Scientist: The starting design is a nanobody against a cellulose binding domain-containing protein from Mycobacterium. Numbering runs sequentially along each chain, not by an antibody scheme.

Target: MISQWNTGFVANYEIANTGSTALDGWKLEFDLPADESVTRAWSSKLSKTGTHYVLTPESYNTTIAPGSSVTVGFQAAQTSTYSAPANCQLNGESCGDGPAPTASVRH

Nanobody: QVQLVESGGGLVQSGDSLRLSCTASGREFSFQIMGWYRQAPGKRRELVADILNDWPPRYADSVKGRFTISRDNTKDTVYLQMNSLKPEDTAVYYCNAENLKEGVDYWGKGTQVTVSS

Backbone model:
């Protein structure tokens, strides 16, 4: 889910385990254009390389039980026209399509 | 003008609990972030916990597992449940509310929490 204004936006993602076994460890990745940048992250550890961003678990949300989910999110600044995060991957698989781990990203 | 009013501080013993509350009053705004900071004598003000909208909160490492932040957006109120208090938690606790869309934030005057051993 994304909420935006002229100078920035907030975005959250639900990482859901729809499988029958625990998901142990997750990594959420995305790109932002150069005129956008993540300034704060919630429920996740943030790192970046250039315009590529990575969210990884905190100690308390590393494992997702079957049928459960983890919500993570960030605040971003923007200096130009809003562009949504692109090239979303969860554990190396495209978010919301293709054969992915038993977790999914929700808008 | 927006004012943040804290309550619930006091003097307690090590191991006790306290619940802080903070209500925004004055001109109505939508605050995306509400939270608590603290400042012990001779120390810098540090984040204790905050919450963006209804997202899962953030906590300082020193309070994880002991403190719980919550907010009631219908009342512009944020709470801090502080359990298993330690003398190291002694500080003035400040409420903070951020309007990210306007790029402004507001601070309360603070409430004293003192934990004796």
């Amino acid at each position: 889910m994304i909420s935006q204004w002229n100078t920035g936006f907030v975005a959250n993602y639900e990482i859901a385990n729809t499988g029958s076994t625990a998901l142990d460890g997750w990594k959420l990745e995305f790109d932002l254009p150069a005129d956008e940048s993540v300034t704060r992250a919630w429920s996740s550890k943030l790192s970046k390389t250039g315009t590529h961003y990575v969210l990884t678990p905190e100690s308390y949300n590393t494992t997702i039980a079957p049928g459960s989910s983890v919500t993570v999110g960030f605040q971003a600044a923007q200096t130009s026209t809003y562009s949504a995060p692109a090239n979303c991957q969860l554990n190396g698989e495209s978010c919301g399509d293709g054969p992915a781990p038993t977790a999914s990203v929700r808008h | 003008q927006v004012q943040l009013v804290e309550s619930g501080g006091g003097l307690v013993q090590s191991g006790d609990s306290l619940r802080l509350s903070c209500t925004a009053s004055g001109r109505e705004f939508s605050f995306q972030i509400m939270g608590w900071y603290r400042q012990a004598p001779g120390k810098r003000r540090e984040l204790v916990a905050d919450i963006l909208n209804d997202w899962p909160p953030r906590y300082a490492d020193s309070v994880k597992g002991r403190f719980t932040i919550s907010r009631d957006n219908t009342k512009d109120t944020v709470y801090l449940q502080m359990n298993s208090l330690k003398p190291e938690d002694t500080a003035v606790y400040y409420c903070n509310a951020e309007n990210l869309k306007e790029g402004v934030d507001y601070w309360g005057k603070g409430t004293q929490v003192t934990v004796s051993s």

How does it sit?

Colleague: Against a face made mostly of strands. The binder's Ile33 in CDR1 and Asp50, Leu52, Trp55 and Arg58 in CDR2 gather around the target's Trp42. In CDR3, Leu100 and Lys101 lie against the target's Trp5. Salt bridges join binder Glu98 to target Arg40, and framework Lys64 to target Glu58. All structures and outcomes here are model predictions, untested by experiment.

Scientist: With this design as the reference, take arginines in place of binder Ile33 and Ile51. Ile33 rests on target Trp42, which Ile51 only grazes. Is that harmful or helpful?

Colleague: Very harmful, the predictions suggest. No reliable binding mode emerges. Long, charged side chains may fit poorly beside that ring, with target Arg40 nearby.

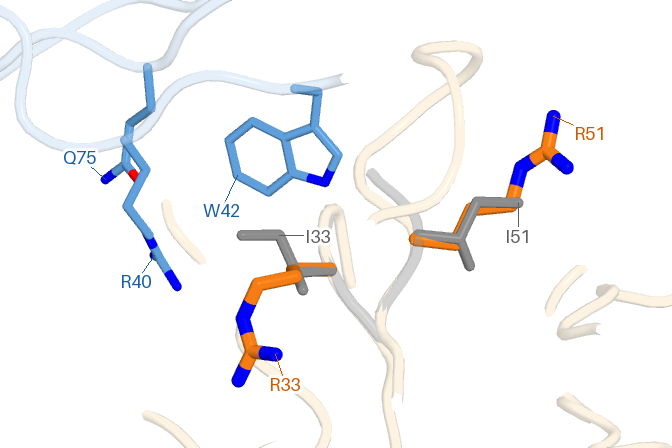
Arginines at 33 and 51, overlaid on the earlier pose near Arg40 and Trp42, with old side chains gray, new ones orange and target residues blue. Dashes in these pictures mark polar contacts in a single prediction; the text counts only contacts that most of the models share.

Scientist: Consider leucine in place of Trp55 and glycine in place of Pro56. Trp55 covers target Val10, Ala11, Asn12, Trp42, Gly73 and Phe74, while Pro56 touches Thr71. Does this strengthen or weaken the complex?

Colleague: Strengthens it, as modelled, so this becomes the reference. Leu55 meets Thr71 and Gly56 only skims the surface, but binder Leu52 now reaches Asn12, Gly73 and Phe74. A slimmer, more flexible loop may let Leu52 settle in.

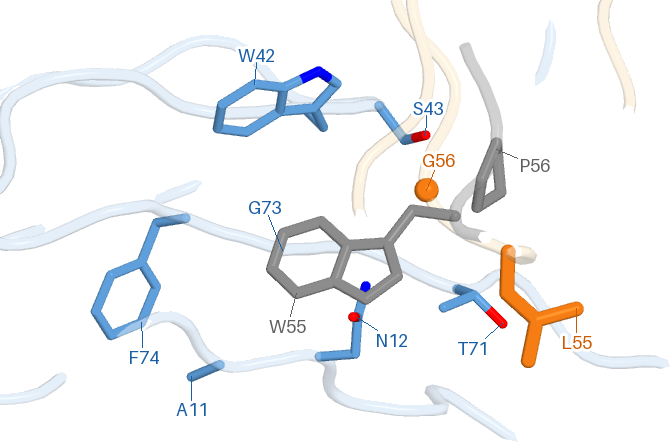
Leu55 and Gly56 with target Asn12, Trp42, Thr71, Gly73 and Phe74.

Scientist: Is valine in place of Ile33, on target Trp42, with proline in place of Leu100, on target Trp5 and Gln75, a downgrade from the reference?

Colleague: Yes, a predicted downgrade. Both keep those partners and Val33 adds Arg40, but binder Leu52 loses Asn12 and Phe74. Proline might constrain CDR3 awkwardly, though the contacts don't establish that.

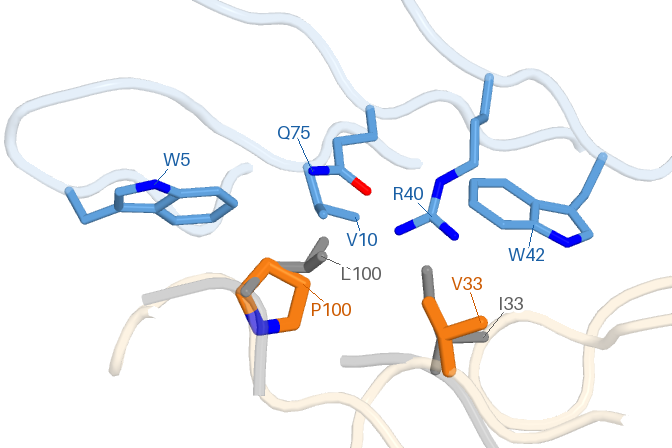
Val33 and Pro100 with target Trp5, Arg40, Trp42 and Gln75.

Scientist: What about methionine in place of Leu52, with threonine in place of Pro57? Leu52 sits among target Val10, Asn12, Trp42, Gly73 and Phe74, and Pro57's backbone hydrogen-bonds to target Ser43. Harmful or helpful?

Colleague: Harmful, by prediction. Thr57 keeps the backbone bonds and adds a hydrogen bond to target Tyr60, while Met52 misses Asn12 and Phe74. Flexible methionine may suit this spot less than branched leucine.

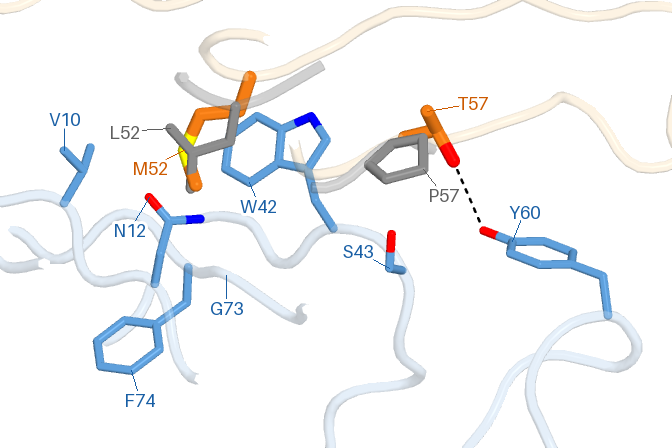
Met52 and Thr57 with target Val10, Trp42, Ser43, Tyr60 and Gly73.

Scientist: Binder Asp50 hydrogen-bonds to and lies against target Trp42, which Leu52 also touches. Does asparagine in place of Asp50, with phenylalanine in place of Leu52, strengthen or weaken the complex?

Colleague: Weakens it greatly in the model, leaving no dependable placement. The ring may be too bulky, or the lost negative charge may matter near target Arg40.

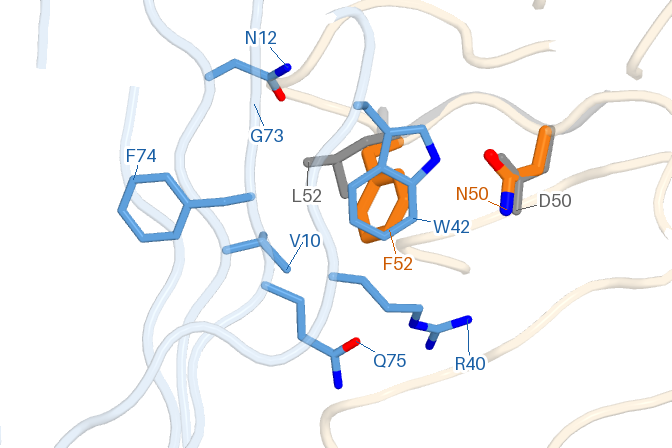
Asn50 and Phe52, overlaid on the earlier pose, with target Val10, Arg40 and Trp42.

Scientist: Should glutamine in place of Leu52, on the Trp42 patch, with serine in place of Glu98, the partner of target Arg40, count as a downgrade?

Colleague: Yes, a steep predicted one, with no convincing pose. Putting a polar group on a greasy patch and removing a salt bridge could each be responsible.

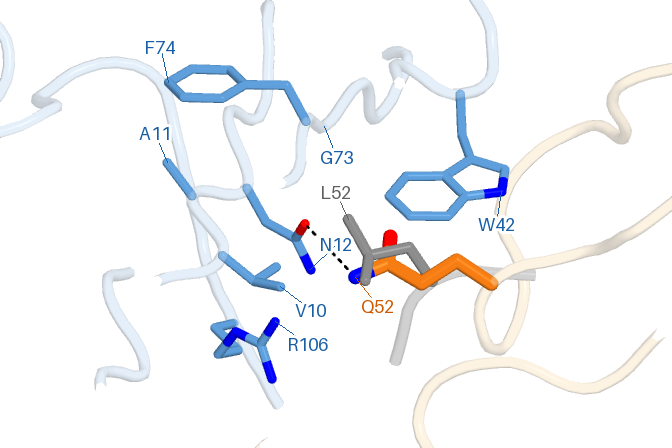
Gln52 with target Val10, Asn12, Trp42, Gly73 and Phe74.

Scientist: Take tyrosine in place of that same Leu52, and lysine in place of Tyr59, which leans on target Tyr60. Is the pair harmful or helpful?

Colleague: Harmful, going by the model. Tyr52 retains only Val10 and Trp42, Lys59 finds no stable partner, and binder Pro57 loses its bond to Ser43's backbone. A new salt bridge from binder Asp50 to Arg40 apparently cannot compensate.

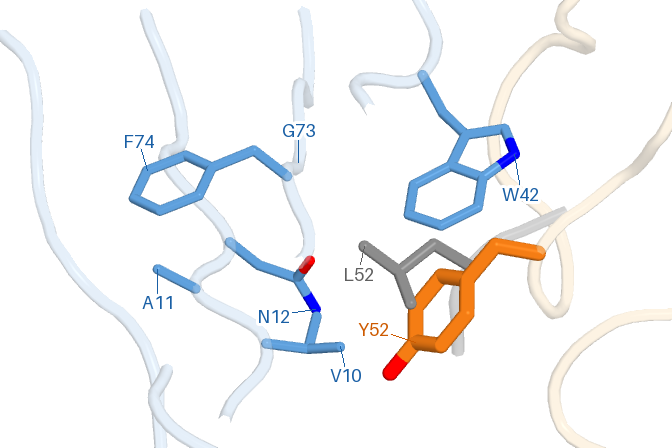
Tyr52 with target Val10, Asn12, Trp42, Gly73 and Phe74.

Scientist: Does phenylalanine in place of Ile33, against target Trp42, with isoleucine in place of Lys101, against target Trp5, strengthen or weaken things?

Colleague: The predicted complex is much weaker, and its arrangement is uncertain. Phenylalanine may crowd Trp42, although Ile101 could share the blame.

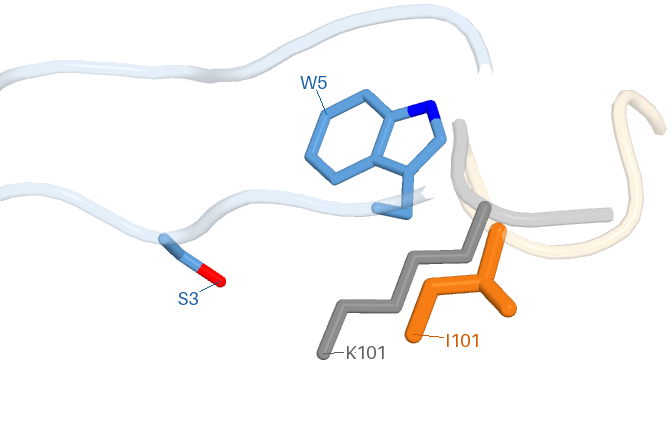
Ile101, overlaid on the earlier pose, with target Ser3 and Trp5.

Scientist: Now valine in place of Ile33, on Trp42, comes with lysine in place of Pro57, backbone-bonded to Ser43. Is this variant a downgrade?

Colleague: No, a predicted upgrade, and both mutations carry forward. Those contacts persist and binder Arg58 gains target Ala41, while Leu52 loses Asn12 and Phe74. The contacts don't clearly explain the gain. Those same losses accompanied Val33 with Pro100, so that earlier setback may trace to the proline.

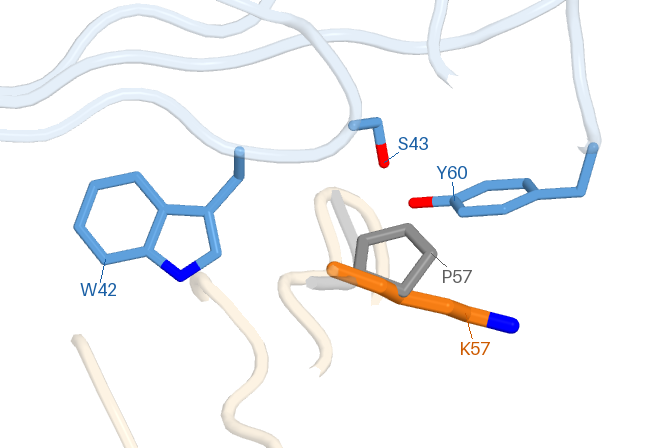
Lys57 with target Trp42, Ser43 and Tyr60.

Scientist: In CDR3, Leu100 touches target Trp5 and Gln75, and Lys101 touches Trp5. Is glutamine in place of Leu100, with tyrosine in place of Lys101, harmful or helpful?

Colleague: Harmful, the model says. Both still meet Trp5, and Gln100 hydrogen-bonds to Gln75. That bond may not repay the loss of leucine's nonpolar surface.

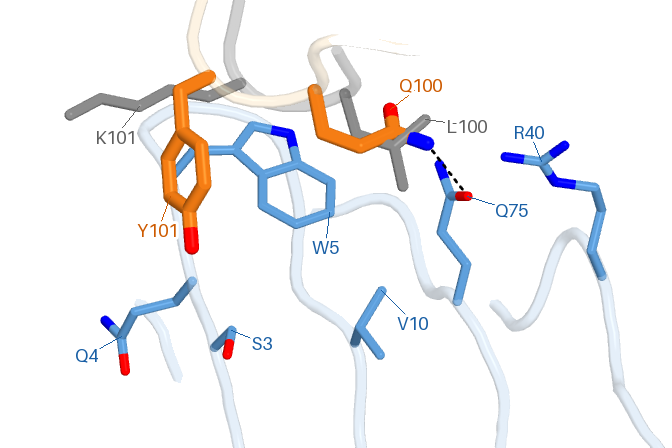
Gln100 and Tyr101 with target Trp5 and Gln75.

Scientist: Gly56 brushes target Asn12, Trp42 and Ser43. Binder Arg58 lies against Arg40, Ala41 and Trp42, despite sharing Arg40's charge. Does proline in place of Gly56, with tyrosine in place of Arg58, strengthen or weaken the complex?

Colleague: Weakens it sharply, by prediction, and no trustworthy pose remains. The starting design accommodated Pro56, so losing arginine's packing is a plausible cause, though the altered loop may now need glycine.

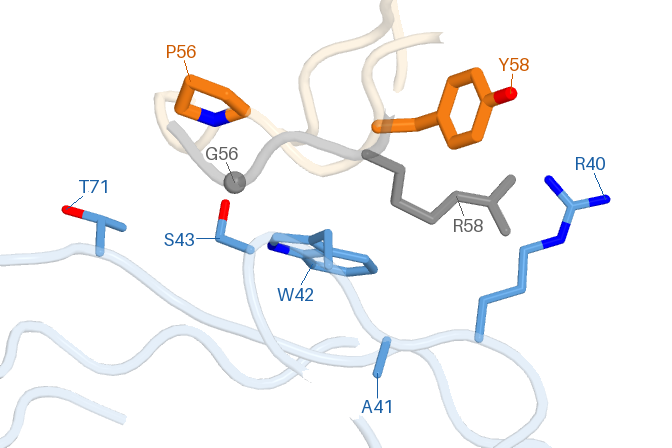
Pro56 and Tyr58 with target Arg40, Ala41, Trp42 and Ser43.

Scientist: Suppose isoleucine goes in place of both Val33, on target Trp42, and Leu52, now on Val10, Trp42 and Gly73. Is that a downgrade?

Colleague: Yes, a large one as computed. Both still touch Trp42, but Ile52 misses Gly73. Since Ile33 served in earlier references, I suspect position 52, where isoleucine branches closer to the backbone than leucine.

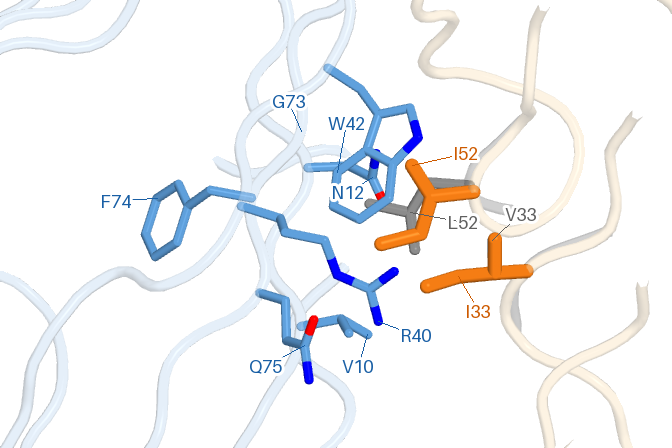
Ile33 and Ile52 with target Val10, Trp42 and Gly73.

Scientist: Is asparagine in place of Asp50, Trp42's hydrogen-bond partner, with methionine in place of Leu52, on the same patch, harmful or helpful?

Colleague: It is predicted to be very harmful. Yet Asn50 keeps the bond, and Met52 keeps leucine's partners and adds target Phe74. The contacts don't account for it; charge or exact shape might.

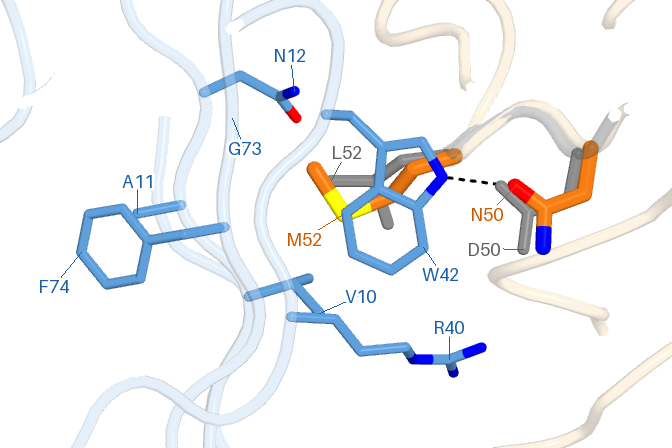
Asn50 and Met52 with target Val10, Trp42, Gly73 and Phe74.

Scientist: And methionine in place of Leu52, with isoleucine in place of Glu98, which pairs with target Arg40? Stronger or weaker?

Colleague: Far weaker in the model, with no credible docking. Met52 still gave a pose in other variants, which points toward the lost salt bridge.

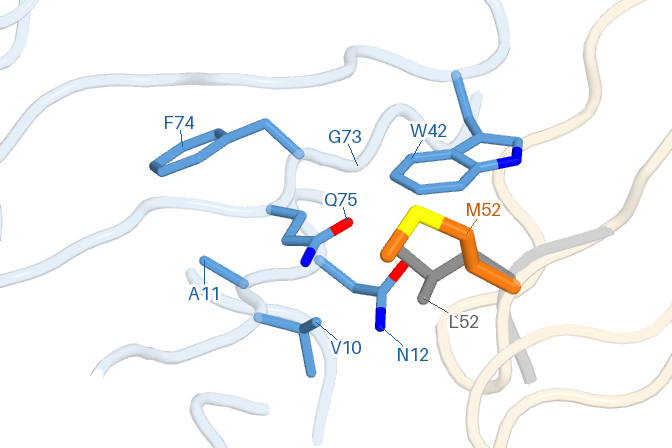
Met52, overlaid on the earlier pose, with target Val10, Trp42 and Gly73.

Scientist: Would aspartate in place of Arg58, against Arg40, Ala41 and Trp42, with serine in place of Leu100, against Trp5 and Gln75, be a downgrade?

Colleague: Yes, a major predicted downgrade, without a settled pose. Aspartate could in principle attract Arg40, but shortening both side chains probably sacrifices packing on both target tryptophans.

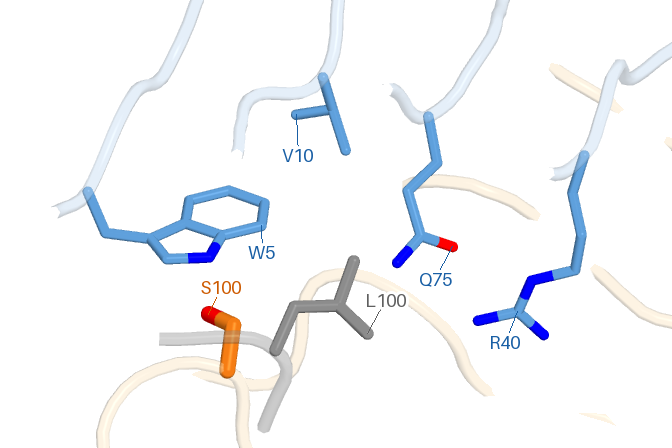
Ser100, overlaid on the earlier pose, with target Trp5 and Gln75.

Scientist: Take serine in place of Lys57, backbone-bonded to Ser43, and tyrosine in place of Leu100, on Trp5 and Gln75. Harmful or helpful?

Colleague: Very harmful, as computed. The old contacts remain, Ser57 hydrogen-bonds to target Tyr60, and Tyr100 reaches Val10 and hydrogen-bonds to Arg40 and Gln75. These additions leave the decline unexplained: more contacts need not mean a better fit.

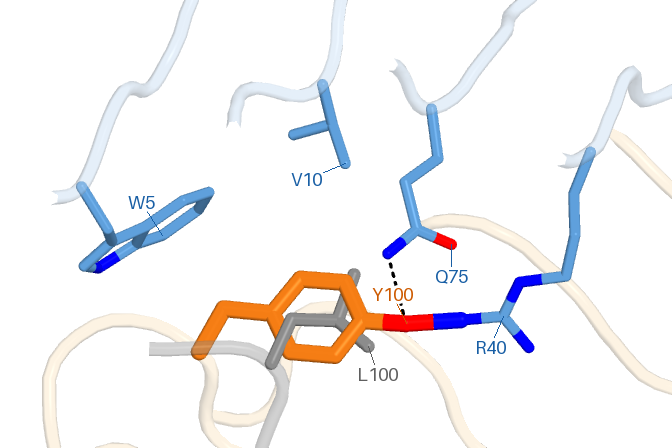
Tyr100 with target Trp5, Val10, Arg40 and Gln75.

Scientist: Leu55 currently touches target Asn12, Thr71 and Arg106, and Lys101 touches Trp5. Does tyrosine in place of Leu55, with glutamate in place of Lys101, strengthen or weaken the complex?

Colleague: Strengthens it, by prediction, making this the reference. Tyr55 keeps Asn12 and Thr71, drops Arg106 and gains a backbone hydrogen bond to Ser43. Glu101 stays on Trp5 despite the reversed charge. The added bond may help, but neither mutation can be credited alone.

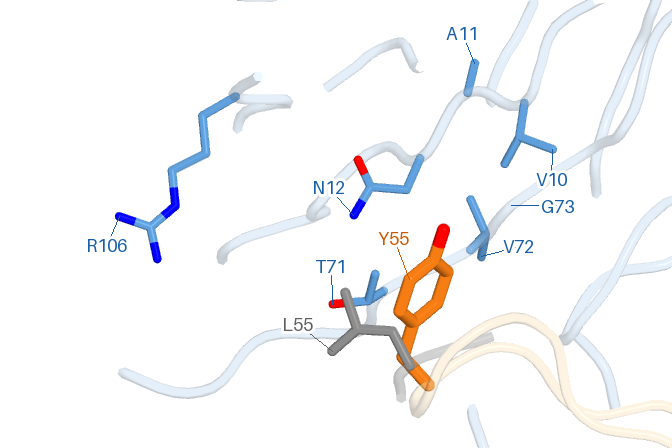
Tyr55 with target Asn12, Thr71 and Arg106.

Scientist: Is tyrosine in place of Gly56, which skims Trp42 and Ser43, with asparagine in place of Tyr59, on target Tyr60, a downgrade?

Colleague: Yes, a severe one in the model. Tyr56 hydrogen-bonds to Asn12 and spreads over Trp42, Thr71, Val72 and Gly73. However, Asn59 has no lasting contact, binder Tyr55 loses Asn12, and Arg58 loses Ala41. The new ring may displace its neighbors, and losing the Tyr60 contact may also hurt.

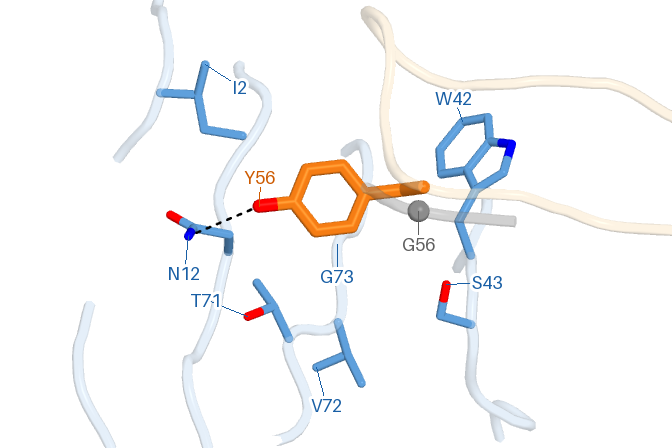
Tyr56 with target Asn12, Trp42, Thr71, Val72 and Gly73.

Scientist: Which design comes out best overall?

Colleague: The one carrying Val33, Tyr55, Gly56, Lys57 and Glu101. It is predicted to be far better than the start, with a confidently modelled interface.

Its sequence: QVQLVESGGGLVQSGDSLRLSCTASGREFSFQVMGWYRQAPGKRRELVADILNDYGKRYADSVKGRFTISRDNTKDTVYLQMNSLKPEDTAVYYCNAENLEEGVDYWGKGTQVTVSS

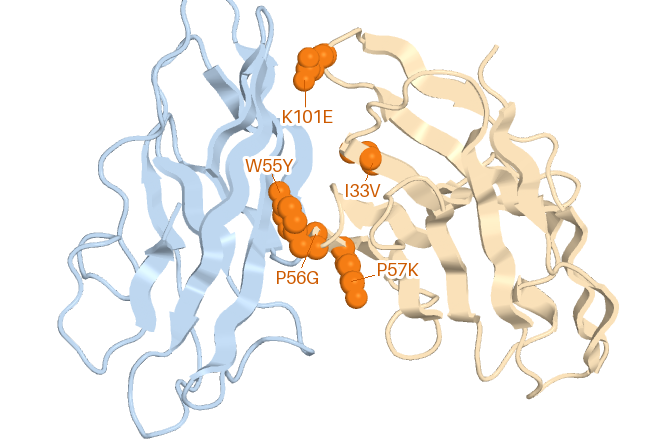
The whole final complex, target pale blue and binder pale orange, with side chains that differ from the start as orange spheres.

Scientist: So what does this target want from a binder?

Colleague: Mutations always came in pairs, so single-position lessons are inferences. The predictions favor surrounding target Trp42 with a compact nonpolar residue at binder position 33, a hydrogen-bonding aspartate at 50, leucine at 52 and the long arginine at 58. Every variant replacing Leu52 fared worse, as did every one replacing Leu100, which covers target Trp5 and Gln75.

They also favor keeping the binder's Glu98 paired with Arg40 and Tyr59 against Tyr60. Lys64's bridge to target Glu58 persists, though it was never varied. There is more latitude at 55, where tyrosine fits beside Gly56; at 57, which bonds to Ser43 through its backbone; and at 101, which accepts either charge.

The predictions argue against bulky residues at 33, 52 or 56, against removing the acids at 50 and 98, and against trading close leucine packing for extra hydrogen bonds.